Researcher: The target is a Rap1a immunity protein domain-containing protein from Comamonas, possibly just one domain of it.

Target sequence: MKTFISILMLLACGAVAAQPAPKLNERLLRAALEDSLKDADSAKFKNIRYKPSEVGLWKMCGQVNAKNGYGAYSGFERFIGFAIKNQGEPLQYLVLSIGEAAESLCAKDGLN

Starting 64-residue minibinder: SNDRIRKIVFIFKSFLGSSDKQAAKFLSILESGDESTVNEILEIFEYTIKEYLEKRKAKEEKKQ

Predicted complex (target, then binder):
Amino acid sequence: MKTFISILMLLACGAVAAQPAPKLNERLLRAALEDSLKDADSAKFKNIRYKPSEVGLWKMCGQVNAKNGYGAYSGFERFIGFAIKNQGEPLQYLVLSIGEAAESLCAKDGLN
Amino acid sequence: SNDRIRKIVFIFKSFLGSSDKQAAKFLSILESGDESTVNEILEIFEYTIKEYLEKRKAKEEKKQ
Repeated sequence: MKTFISILMLLACGAVAAQPAPKLNERLLRAALEDSLKDADSAKFKNIRYKPSEVGLWKMCGQVNAKNGYGAYSGFERFIGFAIKNQGEPLQYLVLSIGEAAESLCAKDGLN
Repeated sequence: SNDRIRKIVFIFKSFLGSSDKQAAKFLSILESGDESTVNEILEIFEYTIKEYLEKRKAKEEKKQ
């Protein structure tokens, strides 16, 4: 009898869990990185992870590798930012940090 | 406040090398987001600045 009430309360808490992140749009993510990369159009991505922040907003971590000023890929770097999707509005990305600080912050949140 | 938000945007542009377009998106989130969103962004900046200063301090010690 008492155990059934506890199970229902756990299920109700799960029902208010965060909404799923939007599908990755690599073209929009490249556009968000144009200021940070020499050749954002060449960018390759892997290990994209999300953590809900509020409705329509997800903390985002991932790895990016793009061609440098000599046209060569030099390796994947960590980045941290947000994915933004409000009802009736287009998907947007905001990248806040690339490199060692992003690597540390993403690891701290278990998003590495 | 608007003053705190402007300071955060200034640091974002100056320290992290962001364009006016990214700064505008950043400002929009800060103006429309709740306190928890602002606190997450402040954590990112605090951690980024802290590690940068630690690296600079270590570089100066190697110079000695």

What is the site like?

Modeller: The target offers hydrophobic strand residues, including Phe82, Ile84, Leu94 and Leu96, beside helical Leu105. Around them lie the charges of Asp35, Glu54, Lys59, Glu100 and Lys108. All structures and outcomes here are computational predictions, assessed at the interface rather than measured.

Researcher: Each trial is compared with the parent, the best design so far. What does Gly33Asp do, in the binder's loop between helices 2 and 3?

Modeller: Predicted binding is much weaker. Gly33 only grazes the target's Glu54, and the variant has no reliable placement. Aspartate may repel that glutamate or strain a turn that needs glycine.

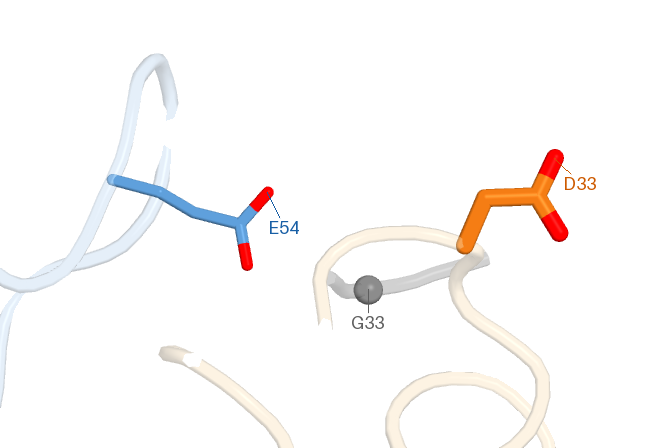
Gly33Asp near target Glu54, overlaid on the parent's pose, with the old residue gray, the new orange and the target's residues blue. Dashes in these pictures mark polar contacts in a single prediction; the description keeps to bonds found in a majority of the models.

Researcher: And Ser36Leu, early in binder helix 3?

Modeller: It weakens predicted binding. Ser36 has no consistent target contact, and the leucine variant's position is uncertain, so the contacts offer no explanation.

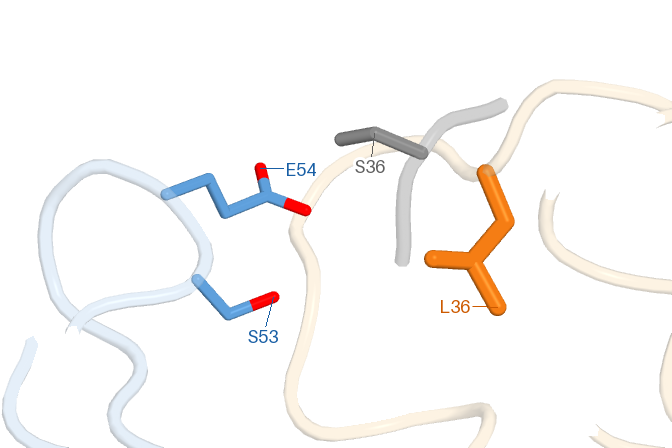
Ser36Leu overlaid on the parent's pose, with target Ser53 and Glu54.

Researcher: What about Gln22Gly, in helix 2?

Modeller: Predicted binding is weaker. Gln22 hydrogen-bonds to the backbone of target Ala32 and rests against Leu94. Glycine has no side chain for either job and may loosen the helix, though the variant cannot be placed with confidence.

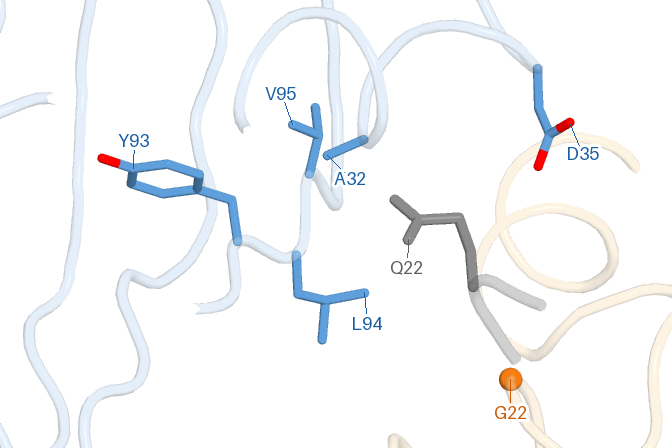
Gln22Gly overlaid on the parent's pose, with target Ala32, Tyr93, Leu94 and Val95.

Researcher: How does Tyr47Met fare, in helix 3?

Modeller: Predicted binding is much stronger, and this becomes the parent. Tyrosine lies against target Ser104 and Leu105, while methionine keeps only Leu105. Nearby, binder Ile41, Phe45 and Thr48 gain contacts with target Leu57, Leu96 and Ser97, respectively. A slimmer, flexible side chain may let the helix settle better.

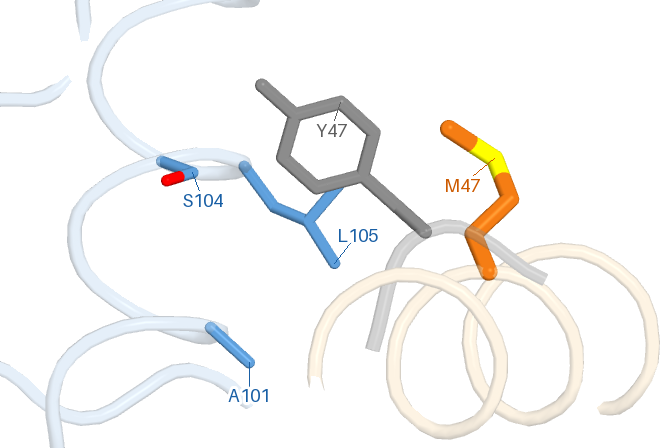
Tyr47Met with target Ala101, Ser104 and Leu105.

Researcher: Back in the loop, what comes of Asp34Gly?

Modeller: Much weaker predicted binding. Asp34 has no persistent target contact in this parent, whereas glycine's backbone hydrogen-bonds to target Glu54. Binder Gln22, Ser36 and Glu40 lose contacts as others form. Aspartate may help by shaping the loop.

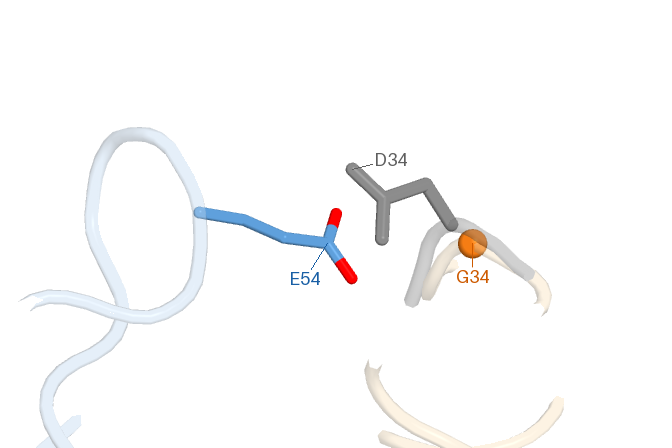
Asp34Gly with target Glu54, the parent overlaid on the new pose.

Researcher: What if Lys25Glu reverses a charge in helix 2?

Modeller: Predicted binding becomes far weaker. Lys25 hydrogen-bonds to the backbone of target Tyr93, but glutamate only brushes Gln92 and Tyr93, and the binder shifts. A carboxylate cannot donate that bond and probably offers little in return.

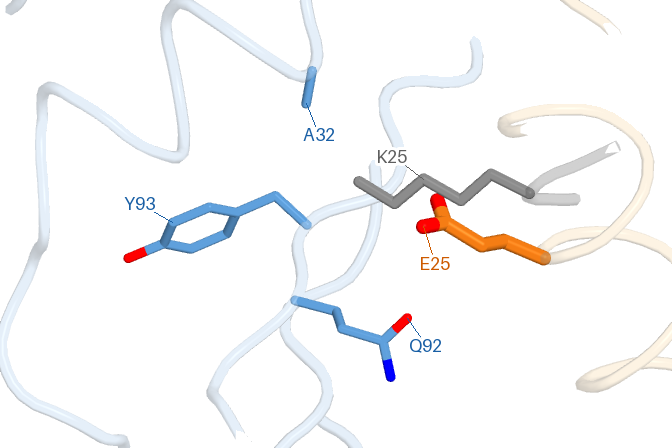
Lys25Glu with target Ala32, Gln92 and Tyr93.

Researcher: And Glu51Thr, further along helix 3?

Modeller: Predicted binding is about the same, so the parent stays. Glu51 touches target Ala101 and Ser104 and forms a salt bridge with Lys108. Threonine retains only Ala101, suggesting the bridge adds little.

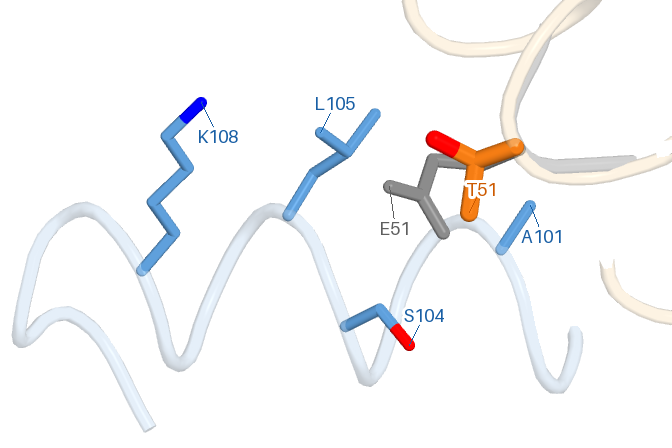
Glu51Thr with target Ala101, Ser104, Leu105 and Lys108.

Researcher: What about Lys59Phe, near the binder's C-terminus?

Modeller: Predicted binding hardly changes, and it is not carried forward. The binder's lysine pairs with target Glu100, while phenylalanine finds no lasting partner. Water may already screen this peripheral charge pair.

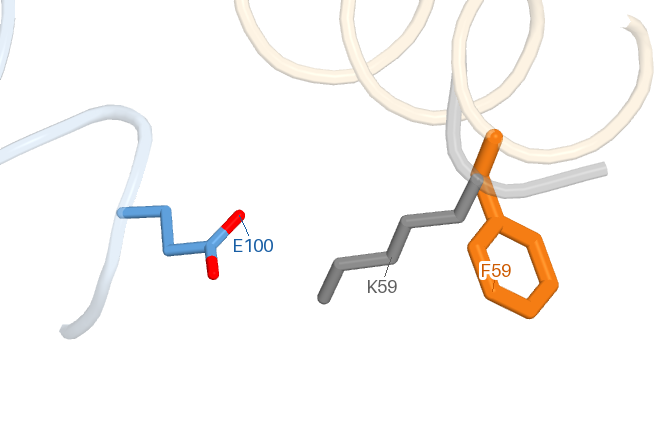
Binder Lys59Phe with target Glu100.

Researcher: What does Ser18Met do, in the loop before helix 2?

Modeller: It makes predicted binding much weaker. Ser18 sits just within reach of target Asp35, and the methionine variant has no dependable pose. The loop may need a small polar residue here.

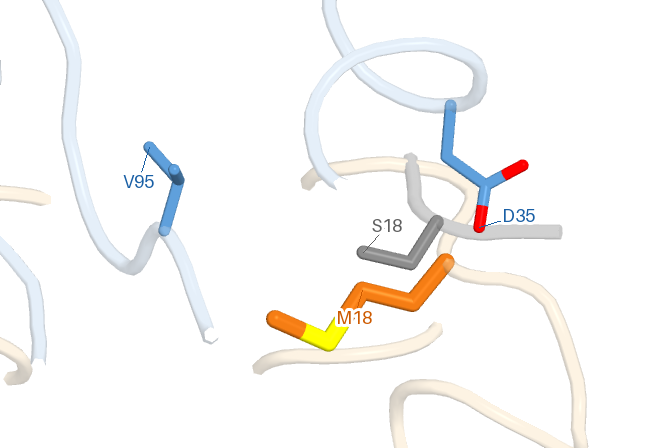
Ser18Met with target Asp35 and Val95.

Researcher: And Phe26Ala, in helix 2?

Modeller: Far weaker binding is predicted. The ring covers target Leu94 and Leu96, while alanine reaches only Leu94. Binder Phe12 and Phe45 pick up contacts with these leucines, but apparently cannot replace the lost hydrophobic bulk.

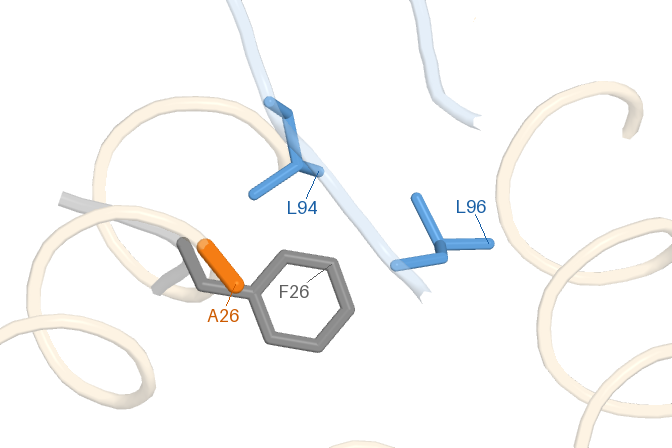
Phe26Ala with target Leu94 and Leu96.

Researcher: How does Lys25Tyr compare?

Modeller: Predicted binding is much weaker than the parent's. Tyrosine trades the hydrogen bond to target Tyr93 for contact with Gln92, and the binder moves. The rigid ring may fit poorly along this strand.

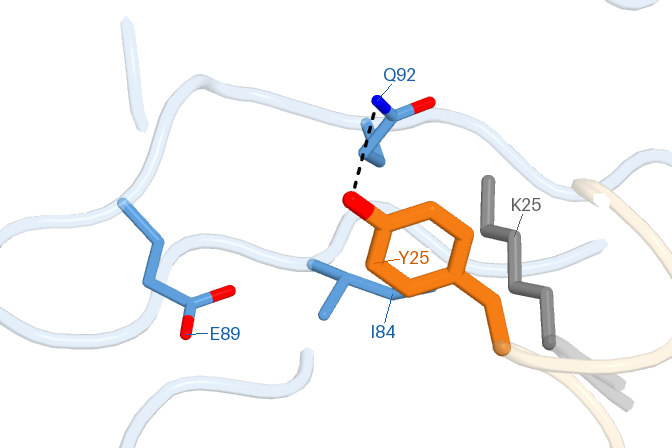
Lys25Tyr with target Ile84, Glu89 and Gln92, the parent overlaid on the new pose.

Researcher: What about Leu16Ala, in helix 1?

Modeller: Predicted binding is essentially unchanged, and leucine stays. It only skims target Leu96, so alanine, with no steady contact, probably gives up little.

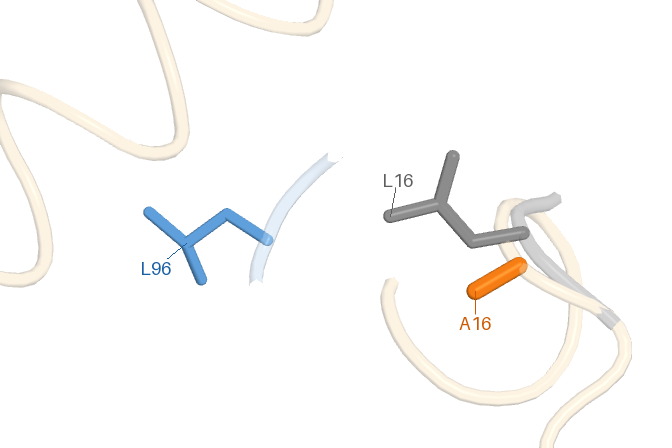
Leu16Ala with target Leu96.

Researcher: What happens with Met47Gln?

Modeller: Predicted binding is stronger, making this the parent. Methionine rests on target Leu105, whereas glutamine, similar in size but polar, only grazes Leu105 and Lys59. Binder Phe12 and Lys25 gain contacts with target Leu96 and Leu94, respectively, while others disappear. The local contacts do not explain the gain.

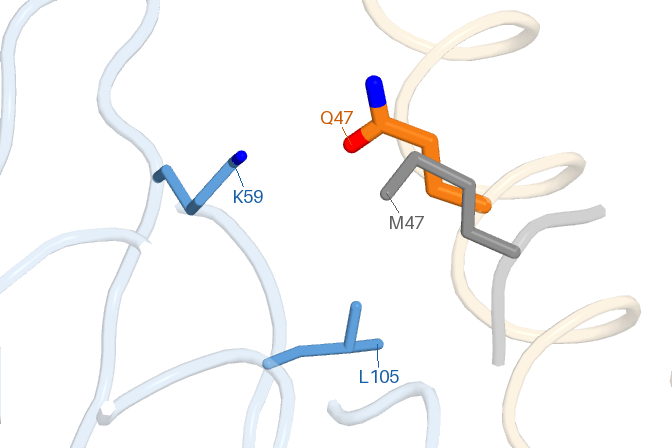
Met47Gln with target Lys59 and Leu105.

Researcher: And Lys25Leu?

Modeller: It strengthens predicted binding and is carried forward. Lysine touches target Leu94 and bonds to Tyr93, while leucine nestles against Ile84, Gln92 and Leu94. The binder shifts, and its Gln22 takes over the bond to Tyr93's backbone. A compact aliphatic group seems to suit this patch better than a charge or a ring, although glutamate and tyrosine were compared on an earlier parent.

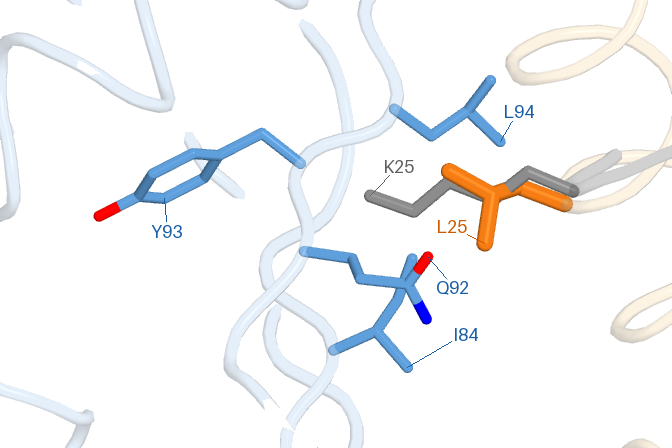
Lys25Leu with target Ile84, Gln92, Tyr93 and Leu94, the parent overlaid on the new pose.

Researcher: What does Gln22Thr do on this parent?

Modeller: Predicted binding turns much weaker. Gln22 now hydrogen-bonds to the backbone of target Tyr93 and Val95 and touches Ala32 and Leu94. Threonine only brushes Asp35 and Leu94. Like glycine, it probably lacks the reach of glutamine's amide.

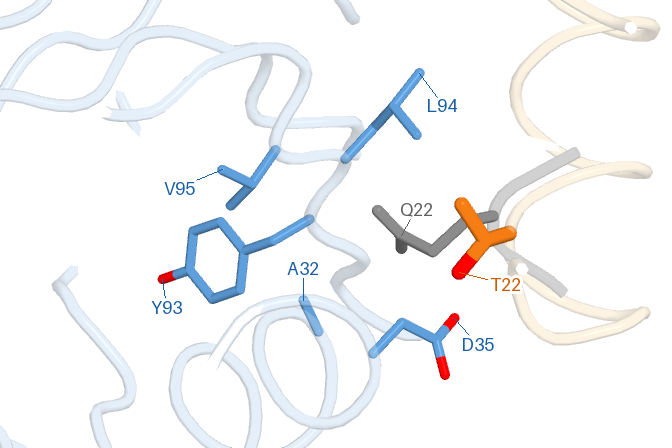
Gln22Thr with target Ala32, Asp35, Tyr93, Leu94 and Val95.

Researcher: And Glu40Asp, in helix 3?

Modeller: Predicted binding holds level, so glutamate stays. The shorter aspartate loses a hydrogen bond to target Ser53 but keeps the salt bridge with target Lys59, suggesting that the hydrogen bond is dispensable.

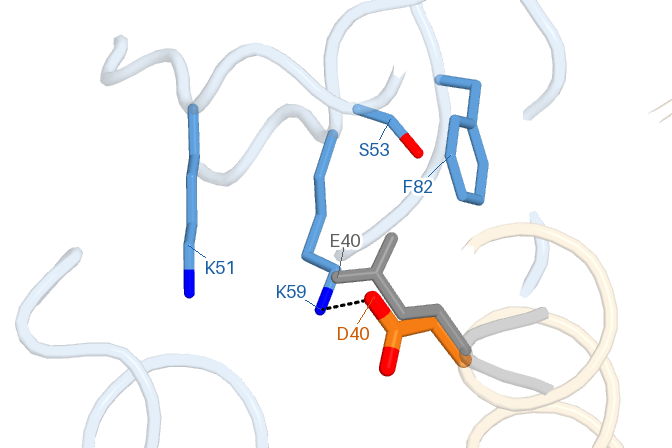
Glu40Asp with target Ser53 and Lys59.

Researcher: What about the reversal, Gln47Met?

Modeller: Predicted binding is about the same, and the parent is retained. Both side chains lie against target Leu105. Glutamine's earlier advantage may therefore depend on the surrounding sequence and pose.

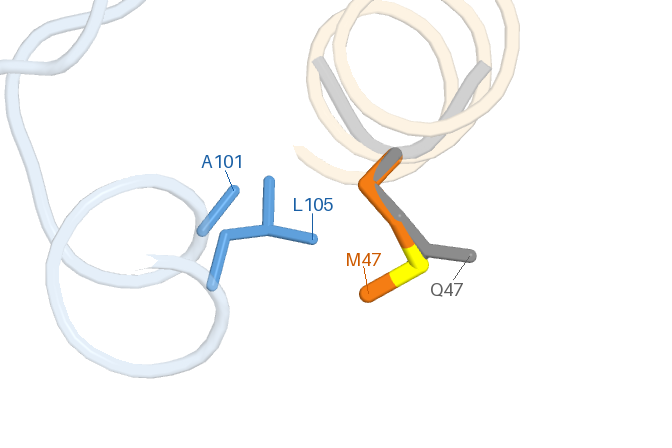
Gln47Met with target Ala101 and Leu105.

Researcher: Which design is best overall?

Modeller: Lys25Leu/Tyr47Gln, with much stronger predicted binding than the start and a confidently modelled interface.

Final sequence: SNDRIRKIVFIFKSFLGSSDKQAALFLSILESGDESTVNEILEIFEQTIKEYLEKRKAKEEKKQ

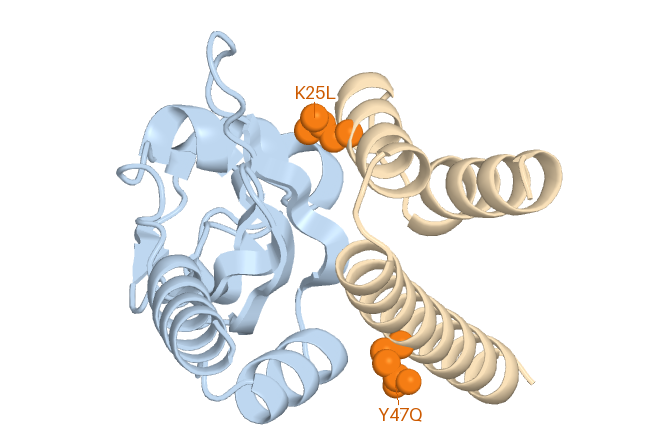
The final complex, with the target pale blue, the binder pale orange and the side chains changed by Lys25Leu/Tyr47Gln as orange spheres.

Researcher: What does this target want from a binder?

Modeller: The predictions favor hydrophobic cover for its strands: binder Phe26 over target Leu94 and Leu96, and Leu25 against Ile84 and Leu94. Binder Phe12, Ile29, Ile41 and Ile44 extend that cover, though their contributions are untested. Binder position 22 favors glutamine, which reaches the target's backbone, and position 47 favors flexible glutamine or methionine over tyrosine beside target Leu105. Either acid serves at binder position 40, opposite target Lys59, while the salt bridges from binder positions 51 and 59 appear optional.

The predictions argue against shrinking binder Gln22 or Phe26 and against glutamate or tyrosine at position 25. They also favor keeping binder Ser18, Gly33, Asp34 and Ser36, where substitutions weaken predicted binding even though the original residues make little direct contact.